Side-chain requirements of a minibinder against the amidase AmpD

An arginine stands out at the binding site of AmpD, the 1,6-anhydro-N-acetylmuramyl-L-alanine amidase of Gammaproteobacteria, where it shares a highly charged loop with a lysine and two glutamates. A 76-residue minibinder is modelled against this loop and the surface around it. All structures and binding effects described here are computed, and would need confirming by experiment.

Target sequence: MLISNHILDSAKLVRSPNYSERINDYDIRLIVIHCISLPPKIYGNSYIEDFFCNKLNTNDHEYFREIKDLRVSSHVLIKRSGEIIQFVPFNKKAWHAGLSSFKNEENCNEFSIGIELEGYHTEKYTNNQYESLVEVSKALINNYRDLNKDNIVGHSDISPERKEDPGKYFEWSYYLERL

Starting binder sequence: IDIPDPNSRLVFAARTKRGRLTVTVYQNSRGDWIAEVTLIGLDMGPDALYQAALRSDDEDDVTARAKARFEEVKAR

Predicted complex (target, then binder):
Amino acid sequence: MLISNHILDSAKLVRSPNYSERINDYDIRLIVIHCISLPPKIYGNSYIEDFFCNKLNTNDHEYFREIKDLRVSSHVLIKRSGEIIQFVPFNKKAWHAGLSSFKNEENCNEFSIGIELEGYHTEKYTNNQYESLVEVSKALINNYRDLNKDNIVGHSDISPERKEDPGKYFEWSYYLERL
Amino acid sequence: IDIPDPNSRLVFAARTKRGRLTVTVYQNSRGDWIAEVTLIGLDMGPDALYQAALRSDDEDDVTARAKARFEEVKAR
Repeated sequence: MLISNHILDSAKLVRSPNYSERINDYDIRLIVIHCISLPPKIYGNSYIEDFFCNKLNTNDHEYFREIKDLRVSSHVLIKRSGEIIQFVPFNKKAWHAGLSSFKNEENCNEFSIGIELEGYHTEKYTNNQYESLVEVSKALINNYRDLNKDNIVGHSDISPERKEDPGKYFEWSYYLERL
Repeated sequence: IDIPDPNSRLVFAARTKRGRLTVTVYQNSRGDWIAEVTLIGLDMGPDALYQAALRSDDEDDVTARAKARFEEVKAR
């Protein structure tokens, strides 16, 4: 899997309008692993894509009324099947981290790549998701000189107490050993 | 993604000159009560103009502290 012009060559491209310019577009030195499911614990639909593109239909679930006005995105989403969807070019700032800190540096969106795993923080992830996550992460590490396996964290690591993703069932050793 | 916990409850909200100010409250998997105070700008942009998280072992305590923070931020 290769990156060309900040886009994965083997991902489905779904362009999100929810991005901005990085202050320094070469400053890509953190990968943040998240999870998401819409509705919670429901998989295999297109609501996440709709949400990141401001197309979420609030008549489909009551929780969607709570989040419809948020403008958020990740760079990449990996579905339960291992399908890879990219929303934002890696040199652009996706809106994924919120209130965050890494090594005393705030606003982690500014210097990070956001990867969402379709899932929930109390559940295991699929083997296909780990395979795709390894492929994406290898491509990122090979393309961006300031990325390596020592600067990959969970959302809960940069937003402790506020965020719990990817959760305790995410197999960090299995993932990192394969990079 | 930084979205509200699916079990969170919106307890305070106001439209302000700077944007939409909200407080949500939920209990995390460790049993802590979390209140999130968030001001999203009028452009609905990615970075909150203000955001804080408060923690307590008591829902009423975290809610009262979040109310005080909400009023402080609303007055800015």

In the starting model this arginine, Arg162, forms salt bridges with binder Asp2 and Glu36. Binder Ile1 and Ile3 lie against a largely hydrophobic patch that includes target Ile36, Phe51, Phe52, Tyr63 and Leu70. Each variant is made from, and compared with, the best design so far, termed the template.

(1) Binder Ile40, on the third strand, has no steady contact with the target and is changed to Leu. After this substitution, the binder is predicted to bind more tightly. Leu40 just reaches target Leu70, which suggests that moving the branch point outward suits this hydrophobic neighbour, although the contact is light. The variant becomes the template.

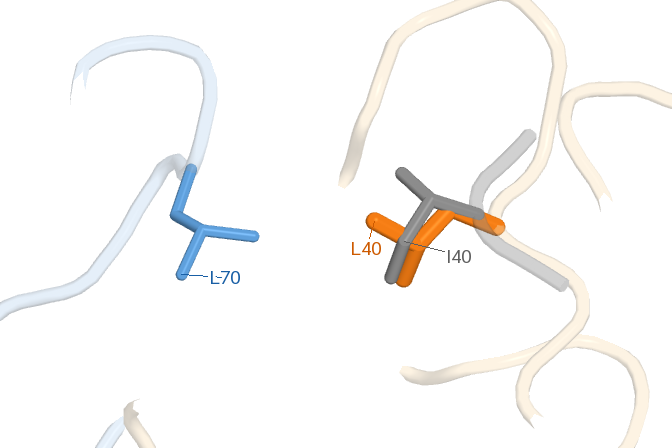
Binder Ile40 to Leu beside target Leu70, with the old side chain in gray, the new one in orange and target residues in blue. In every panel, a dashed line is a polar contact in that particular model; the discussion ignores those that don't recur across predictions.

(2) Binder Gly45, a loop residue that grazes target Arg71, is changed to Ser. This substitution is predicted to disfavor binding. Ser45 finds no lasting partner, though binder Asp2 gains contact with target Ala97. The loop, as it stands in this template, may be unable to place a side chain usefully. Gly45 is retained.

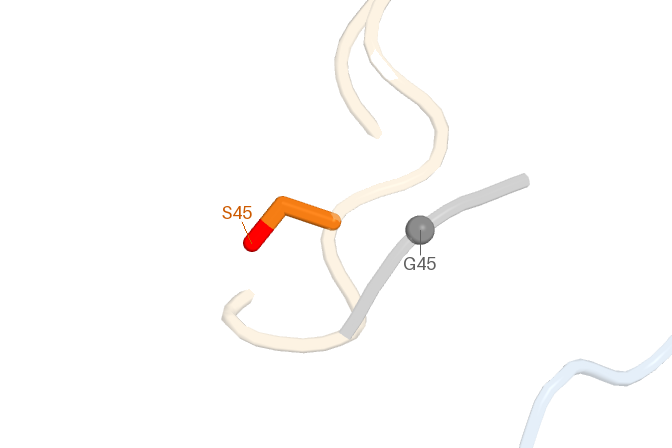
Binder Gly45 to Ser, with no target residue near enough to be drawn.

(3) Two binder loop substitutions are combined, Ser29 to Tyr and Asp47 to Val. Ser29 hydrogen-bonds to target Glu164 through backbone and side chain, while Asp47 forms a salt bridge with target Lys93. The pair is expected to leave the binder holding the target less tightly. Tyr29 rests against Glu164 without those bonds, and Val47 only brushes target Asn107. Binder Tyr26 and Glu36 also lose their polar links to target Arg162, as does binder Gln51 to target Leu99. The loss of polar pairing is a plausible cause, but it cannot be assigned to either substitution alone, and neither is kept.

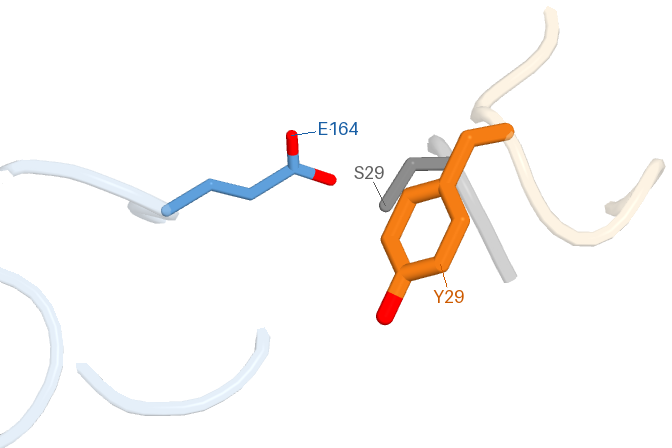
Binder Ser29 to Tyr, shown with target Glu164.

(4) Binder Pro4, in the N-terminal loop, is changed to Ser. The proline lies against target Ile67 and Leu70, and its backbone hydrogen-bonds to target Tyr63. Once the substitution is made, the predicted interaction is severely undermined. The binder cannot be placed reliably, so no new contacts can be described. The ring presumably supplies both nonpolar surface and a backbone restraint that a small, polar serine lacks. Pro4 stays.

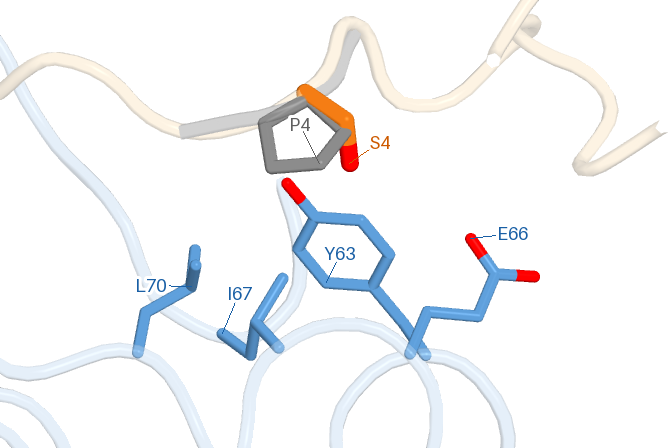
Binder Pro4 to Ser, shown with target Tyr63, Glu66, Ile67 and Leu70.

(5) Binder Asp5 to Glu is made together with Pro46 to Gly, both in loops. Asp5 sits near the like charge of target Glu164, and Pro46 leans on target Trp95. The computed effect on binding is positive. Glu5 forms a salt bridge with target Lys163, whereas Gly46 only skims target Arg71 and Trp95. Binder Asp2 gains contact with target Ala97, and binder Ile3 with target Ile67 and Val72, although Ile3 gives up its backbone hydrogen bond to Lys163. The longer acid may turn a repulsion into an attraction, and glycine may relax its loop, but their shares cannot be separated. Both enter the template.

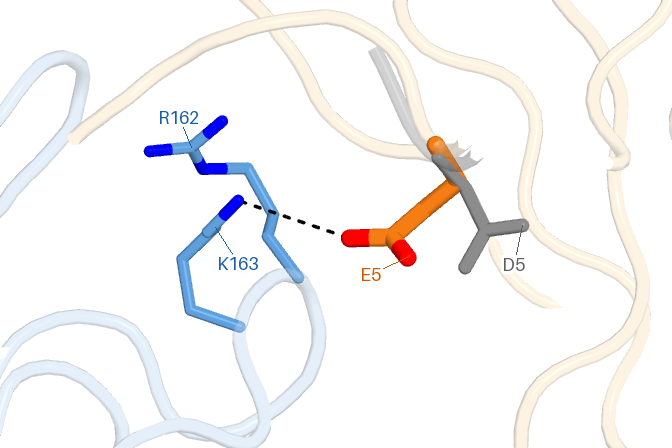
Binder Asp5 to Glu, shown with target Arg162 and Lys163.

(6) Binder Gly45 to Ser is made again, now beside Gly46, where the old residue lightly touches target Arg71 and Trp95. After this substitution, the binder is expected to bind more tightly. Ser45 settles against Trp95, as does binder Asp47, and Gly46 forms a backbone-to-backbone hydrogen bond with Arg71. Binder Gln51 gains contact with target Gly98, while binder Ile3 and Pro6 part from target Val72 and Pro40, respectively. The contrast with variant 2 suggests that removing the neighbouring proline lets the loop accommodate a serine. Ser45 is carried forward.

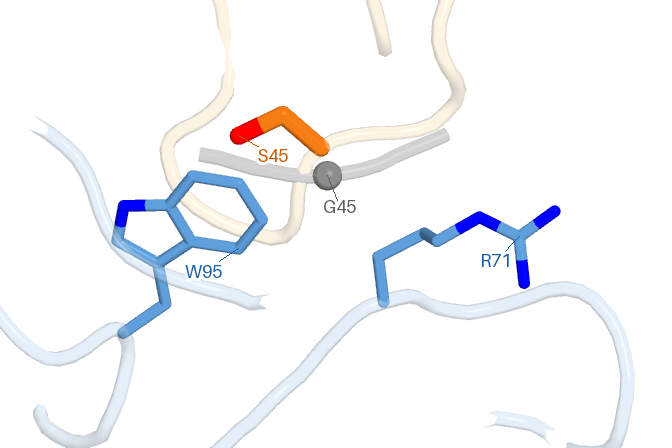
Binder Gly45 to Ser, shown with target Arg71 and Trp95.

(7) Binder Glu5, the loop residue paired with target Lys163, is changed to Leu. This substitution is predicted to disfavor binding strongly. Leu5 makes no persistent contact, probably because an aliphatic side chain has little to offer the charged target loop and cannot replace the salt bridge. The template keeps Glu5.

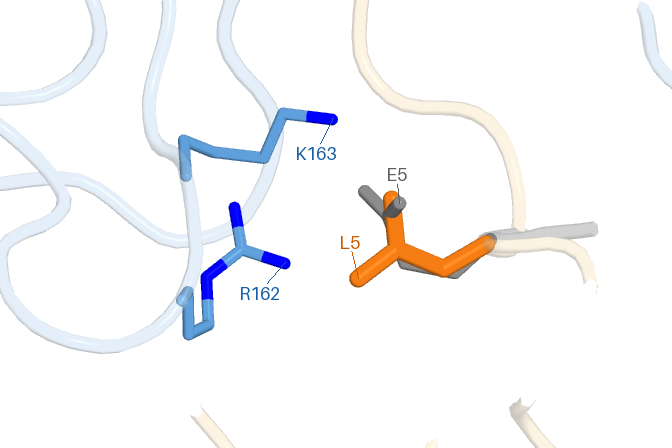
Binder Glu5 to Leu, shown with target Arg162 and Lys163.

(8) The same binder Glu5, with its bridge to target Lys163, is changed to Trp. This is predicted to leave the binder holding the target far less tightly. Trp5 hydrogen-bonds to the backbone of target Arg162 and lies against target Glu164. Binder Ile3 regains its backbone bond to Lys163, but binder Pro6 leaves target Tyr63. Taken with the leucine result, this implies that a well-placed negative charge is worth more here than bulk or added contact. The template is unchanged.

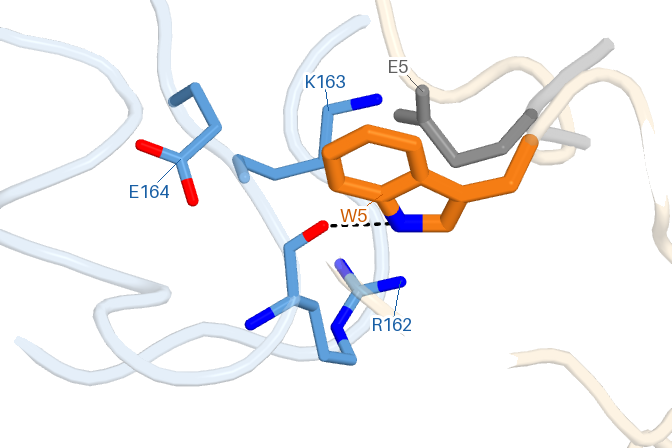
Binder Glu5 to Trp, shown with target Arg162, Lys163 and Glu164.

(9) Binder Ile34, on the third strand and in marginal contact with target Glu161, is changed to Pro. Once this is done, the modelled interaction is greatly weakened. Pro34 touches Glu161 just as lightly, but hydrogen bonds are lost from binder Asn28 to the Glu161 backbone and from the backbone of binder Ser29 to target Glu164. Proline lacks the amide hydrogen used in strand pairing, so it may distort the sheet that positions these residues. Ile34 is retained.

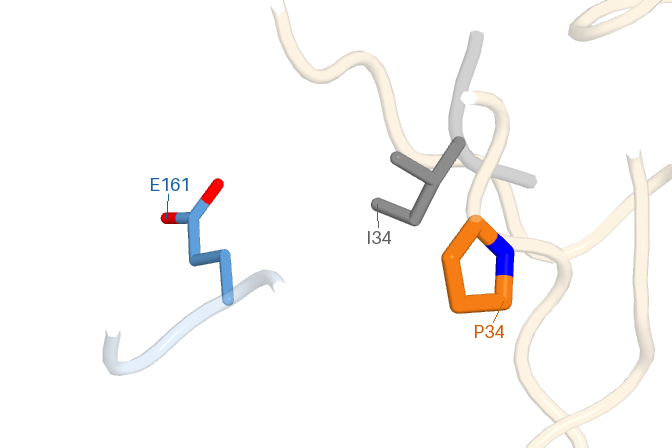
Binder Ile34 to Pro, shown with target Glu161.

(10) Binder Ser29, hydrogen-bonded from its loop to target Glu164, is changed to Val. The expected effect on binding is neutral. Val29 rests against Glu164, and binder Arg30 gains a salt bridge to the same residue, which may offset the lost hydrogen bonds. With no clear gain, the template keeps Ser29.

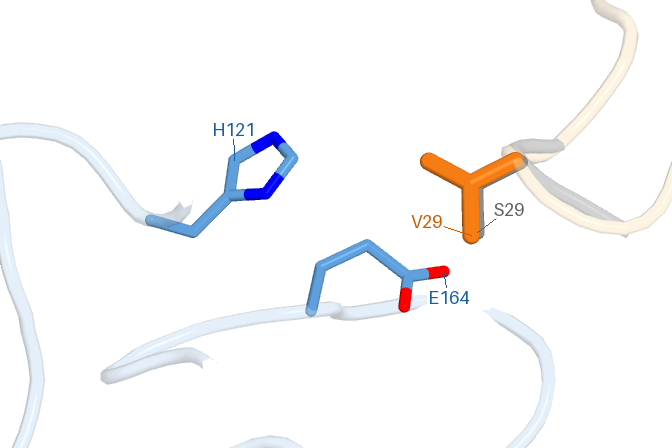
Binder Ser29 to Val, shown with target His121 and Glu164.

(11) Binder Asp32, on the third strand and without a stable target partner, is changed to Arg. After this charge reversal, the binder is predicted to bind more tightly. Arg32 forms a salt bridge with target Glu161. Offering a long, basic side chain to this acid appears to outweigh the contacts lost between binder Gln51 and target Gly98 and between binder Ala53 and target Arg162. Arg32 joins the template.

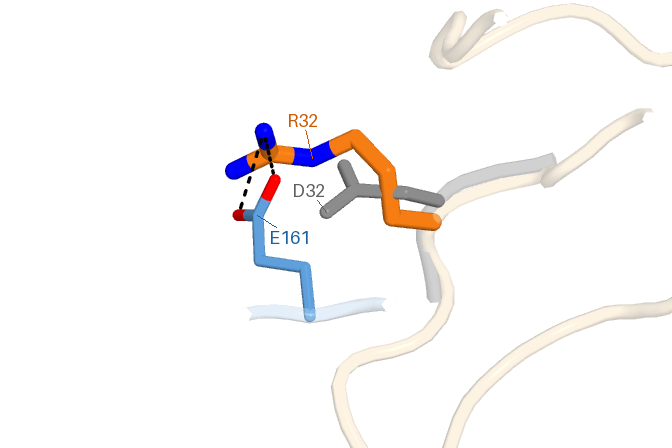
Binder Asp32 to Arg, shown with target Glu161.

(12) Binder Ala53, on the fourth strand and just within reach of target Leu99 and Arg162, is changed to Val. The substitution is computed to disfavor binding heavily. Val53 makes fuller contact with both residues, while binder Leu40 loses target Leu70. The local contacts do not explain so large a penalty, though the branched side chain may push the binder slightly off its seat. Ala53 stays.

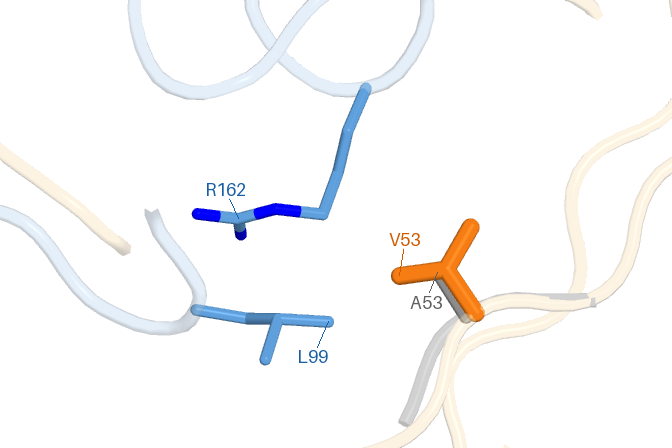
Binder Ala53 to Val, shown with target Leu99 and Arg162.

(13) Binder Met44 is changed to Gln. This loop residue lies against target Asp69 and shares a backbone hydrogen bond with target Arg71. The substitution is expected to leave the binder less tightly bound. Gln44 merely grazes target Arg71 and Trp95, and binder Gly46 also loses its bond to Arg71. Despite some gains near the binder's N-terminus, its Glu5 and Leu40 separate from target Lys163 and Leu70. The less polar methionine seems to help seat the loop for backbone pairing, and it is kept.

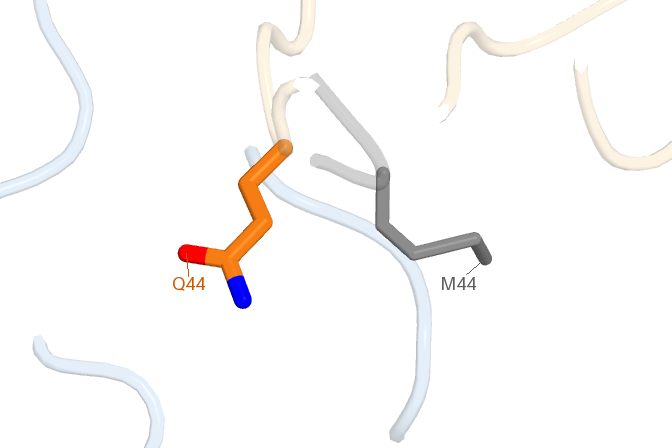
Binder Met44 to Gln, with the old binder superposed on the new pose and no target residue near enough to be drawn.

(14) Binder Arg32 to Tyr is combined with Gln51 to Arg. Arg32 bridges to target Glu161, while Gln51, on the fourth strand, touches target Leu99 and hydrogen-bonds to its backbone. The predicted effect on binding is strongly negative. Tyr32 scarcely reaches Glu161, and Arg51 lies along target Gly98 and Leu99 without the hydrogen bond. Among other shifts, binder Glu5 loses its bridge to target Lys163. The loss of these polar links probably matters, but neither substitution is tested alone. Both are discarded.

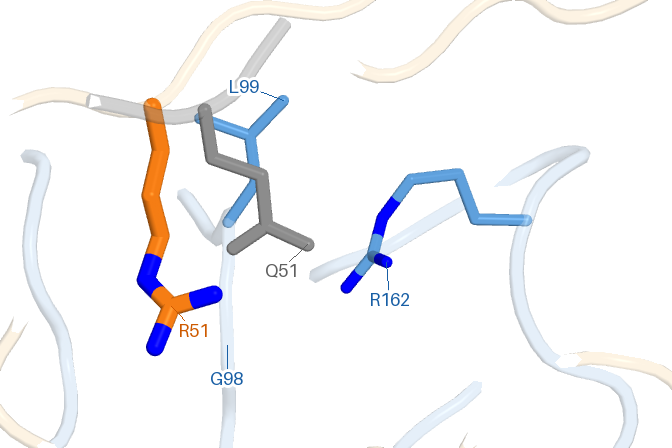
Binder Gln51 to Arg, shown with target Gly98, Leu99 and Arg162.

(15) Binder Asp47 is changed to Ala. In the template, this loop aspartate bridges to target Lys93, rests on target Trp95 and hydrogen-bonds to target Asn109. Once it is replaced, the interaction is expected to be much weaker. Ala47 holds none of these partners, and nearby binder Met44 loses its backbone bond to target Arg71. The carboxylate appears to anchor the loop, a reading consistent with the valine in variant 3. Asp47 is retained.

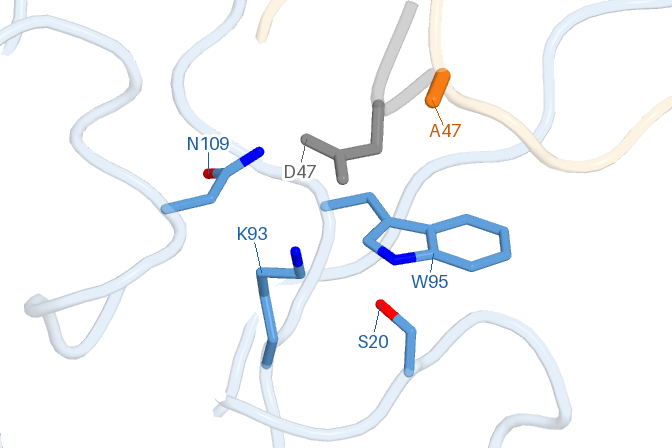
Binder Asp47 to Ala, shown with target Ser20, Lys93, Trp95 and Asn109.

(16) Binder Gln51, which contacts target Leu99 and hydrogen-bonds to its backbone, is changed to Met. The computed effect on binding is negative. Met51 lies against target Gly98 and Leu99 but cannot donate the hydrogen bond. Binder Met44 also disengages from target Asp69 and Arg71, and target Leu70 exchanges its contact with binder Leu40 for one with binder Pro4. As with arginine at this position, surface contact seems a poor replacement for the amide's bond. The template keeps Gln51.

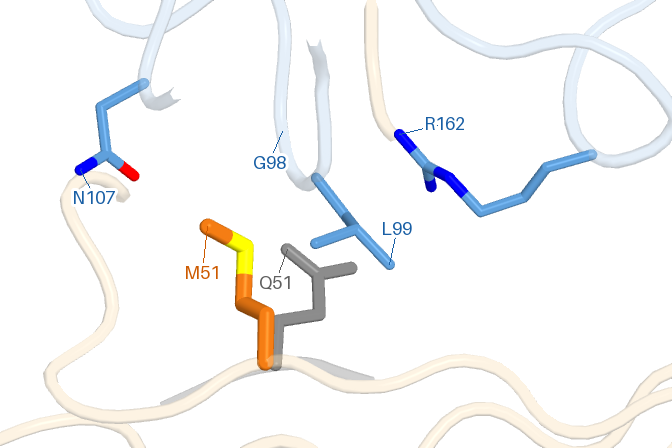
Binder Gln51 to Met, shown with target Gly98, Leu99, Asn107 and Arg162.

The best design overall is variant 11, which carries Asp5 to Glu, Asp32 to Arg, Ile40 to Leu, Gly45 to Ser and Pro46 to Gly. It is predicted to bind far better than the starting design, and its interface is modelled with confidence.

Final binder sequence: IDIPEPNSRLVFAARTKRGRLTVTVYQNSRGRWIAEVTLLGLDMSGDALYQAALRSDDEDDVTARAKARFEEVKAR

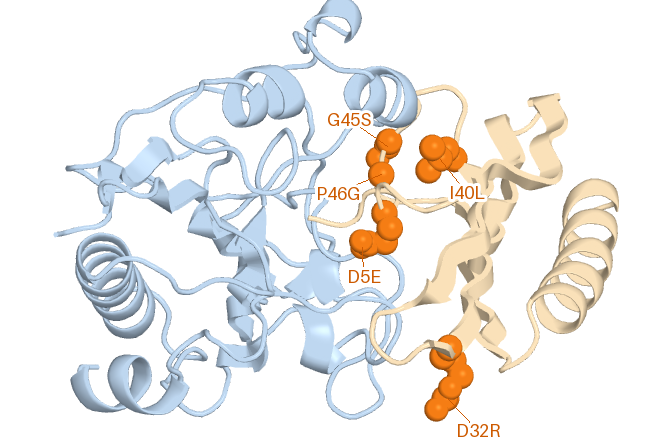
The whole final complex, with the target in pale blue, the binder in pale orange and the side chains that differ from the start as orange spheres.

Against this target, the predictions favor a binder whose N-terminal Ile1 and Ile3 cover the hydrophobic patch, followed by a proline at position 4, although the isoleucines themselves are not varied. Along the charged target loop they favor complementary charges with enough reach: binder Glu5 for target Lys163, and binder Arg32 for target Glu161. These accompany the unvaried bridges from binder Asp2 and Glu36 to target Arg162 and from binder Arg55 to Glu161. Binder position 29 accepts either serine or valine.

Around target Arg71, Lys93 and Trp95, the preferred binder loop has Met44, an acidic Asp47, and Ser45, the last favored only in the template that carries Glu5 and Gly46. Beside target Leu99, the models prefer a hydrogen-bonding glutamine at binder position 51 and a small alanine at 53. They disfavor nonpolar replacements for the acids at 5 and 47, proline within the strand at 34, and added bulk at 53, even where a substitution brings new contacts.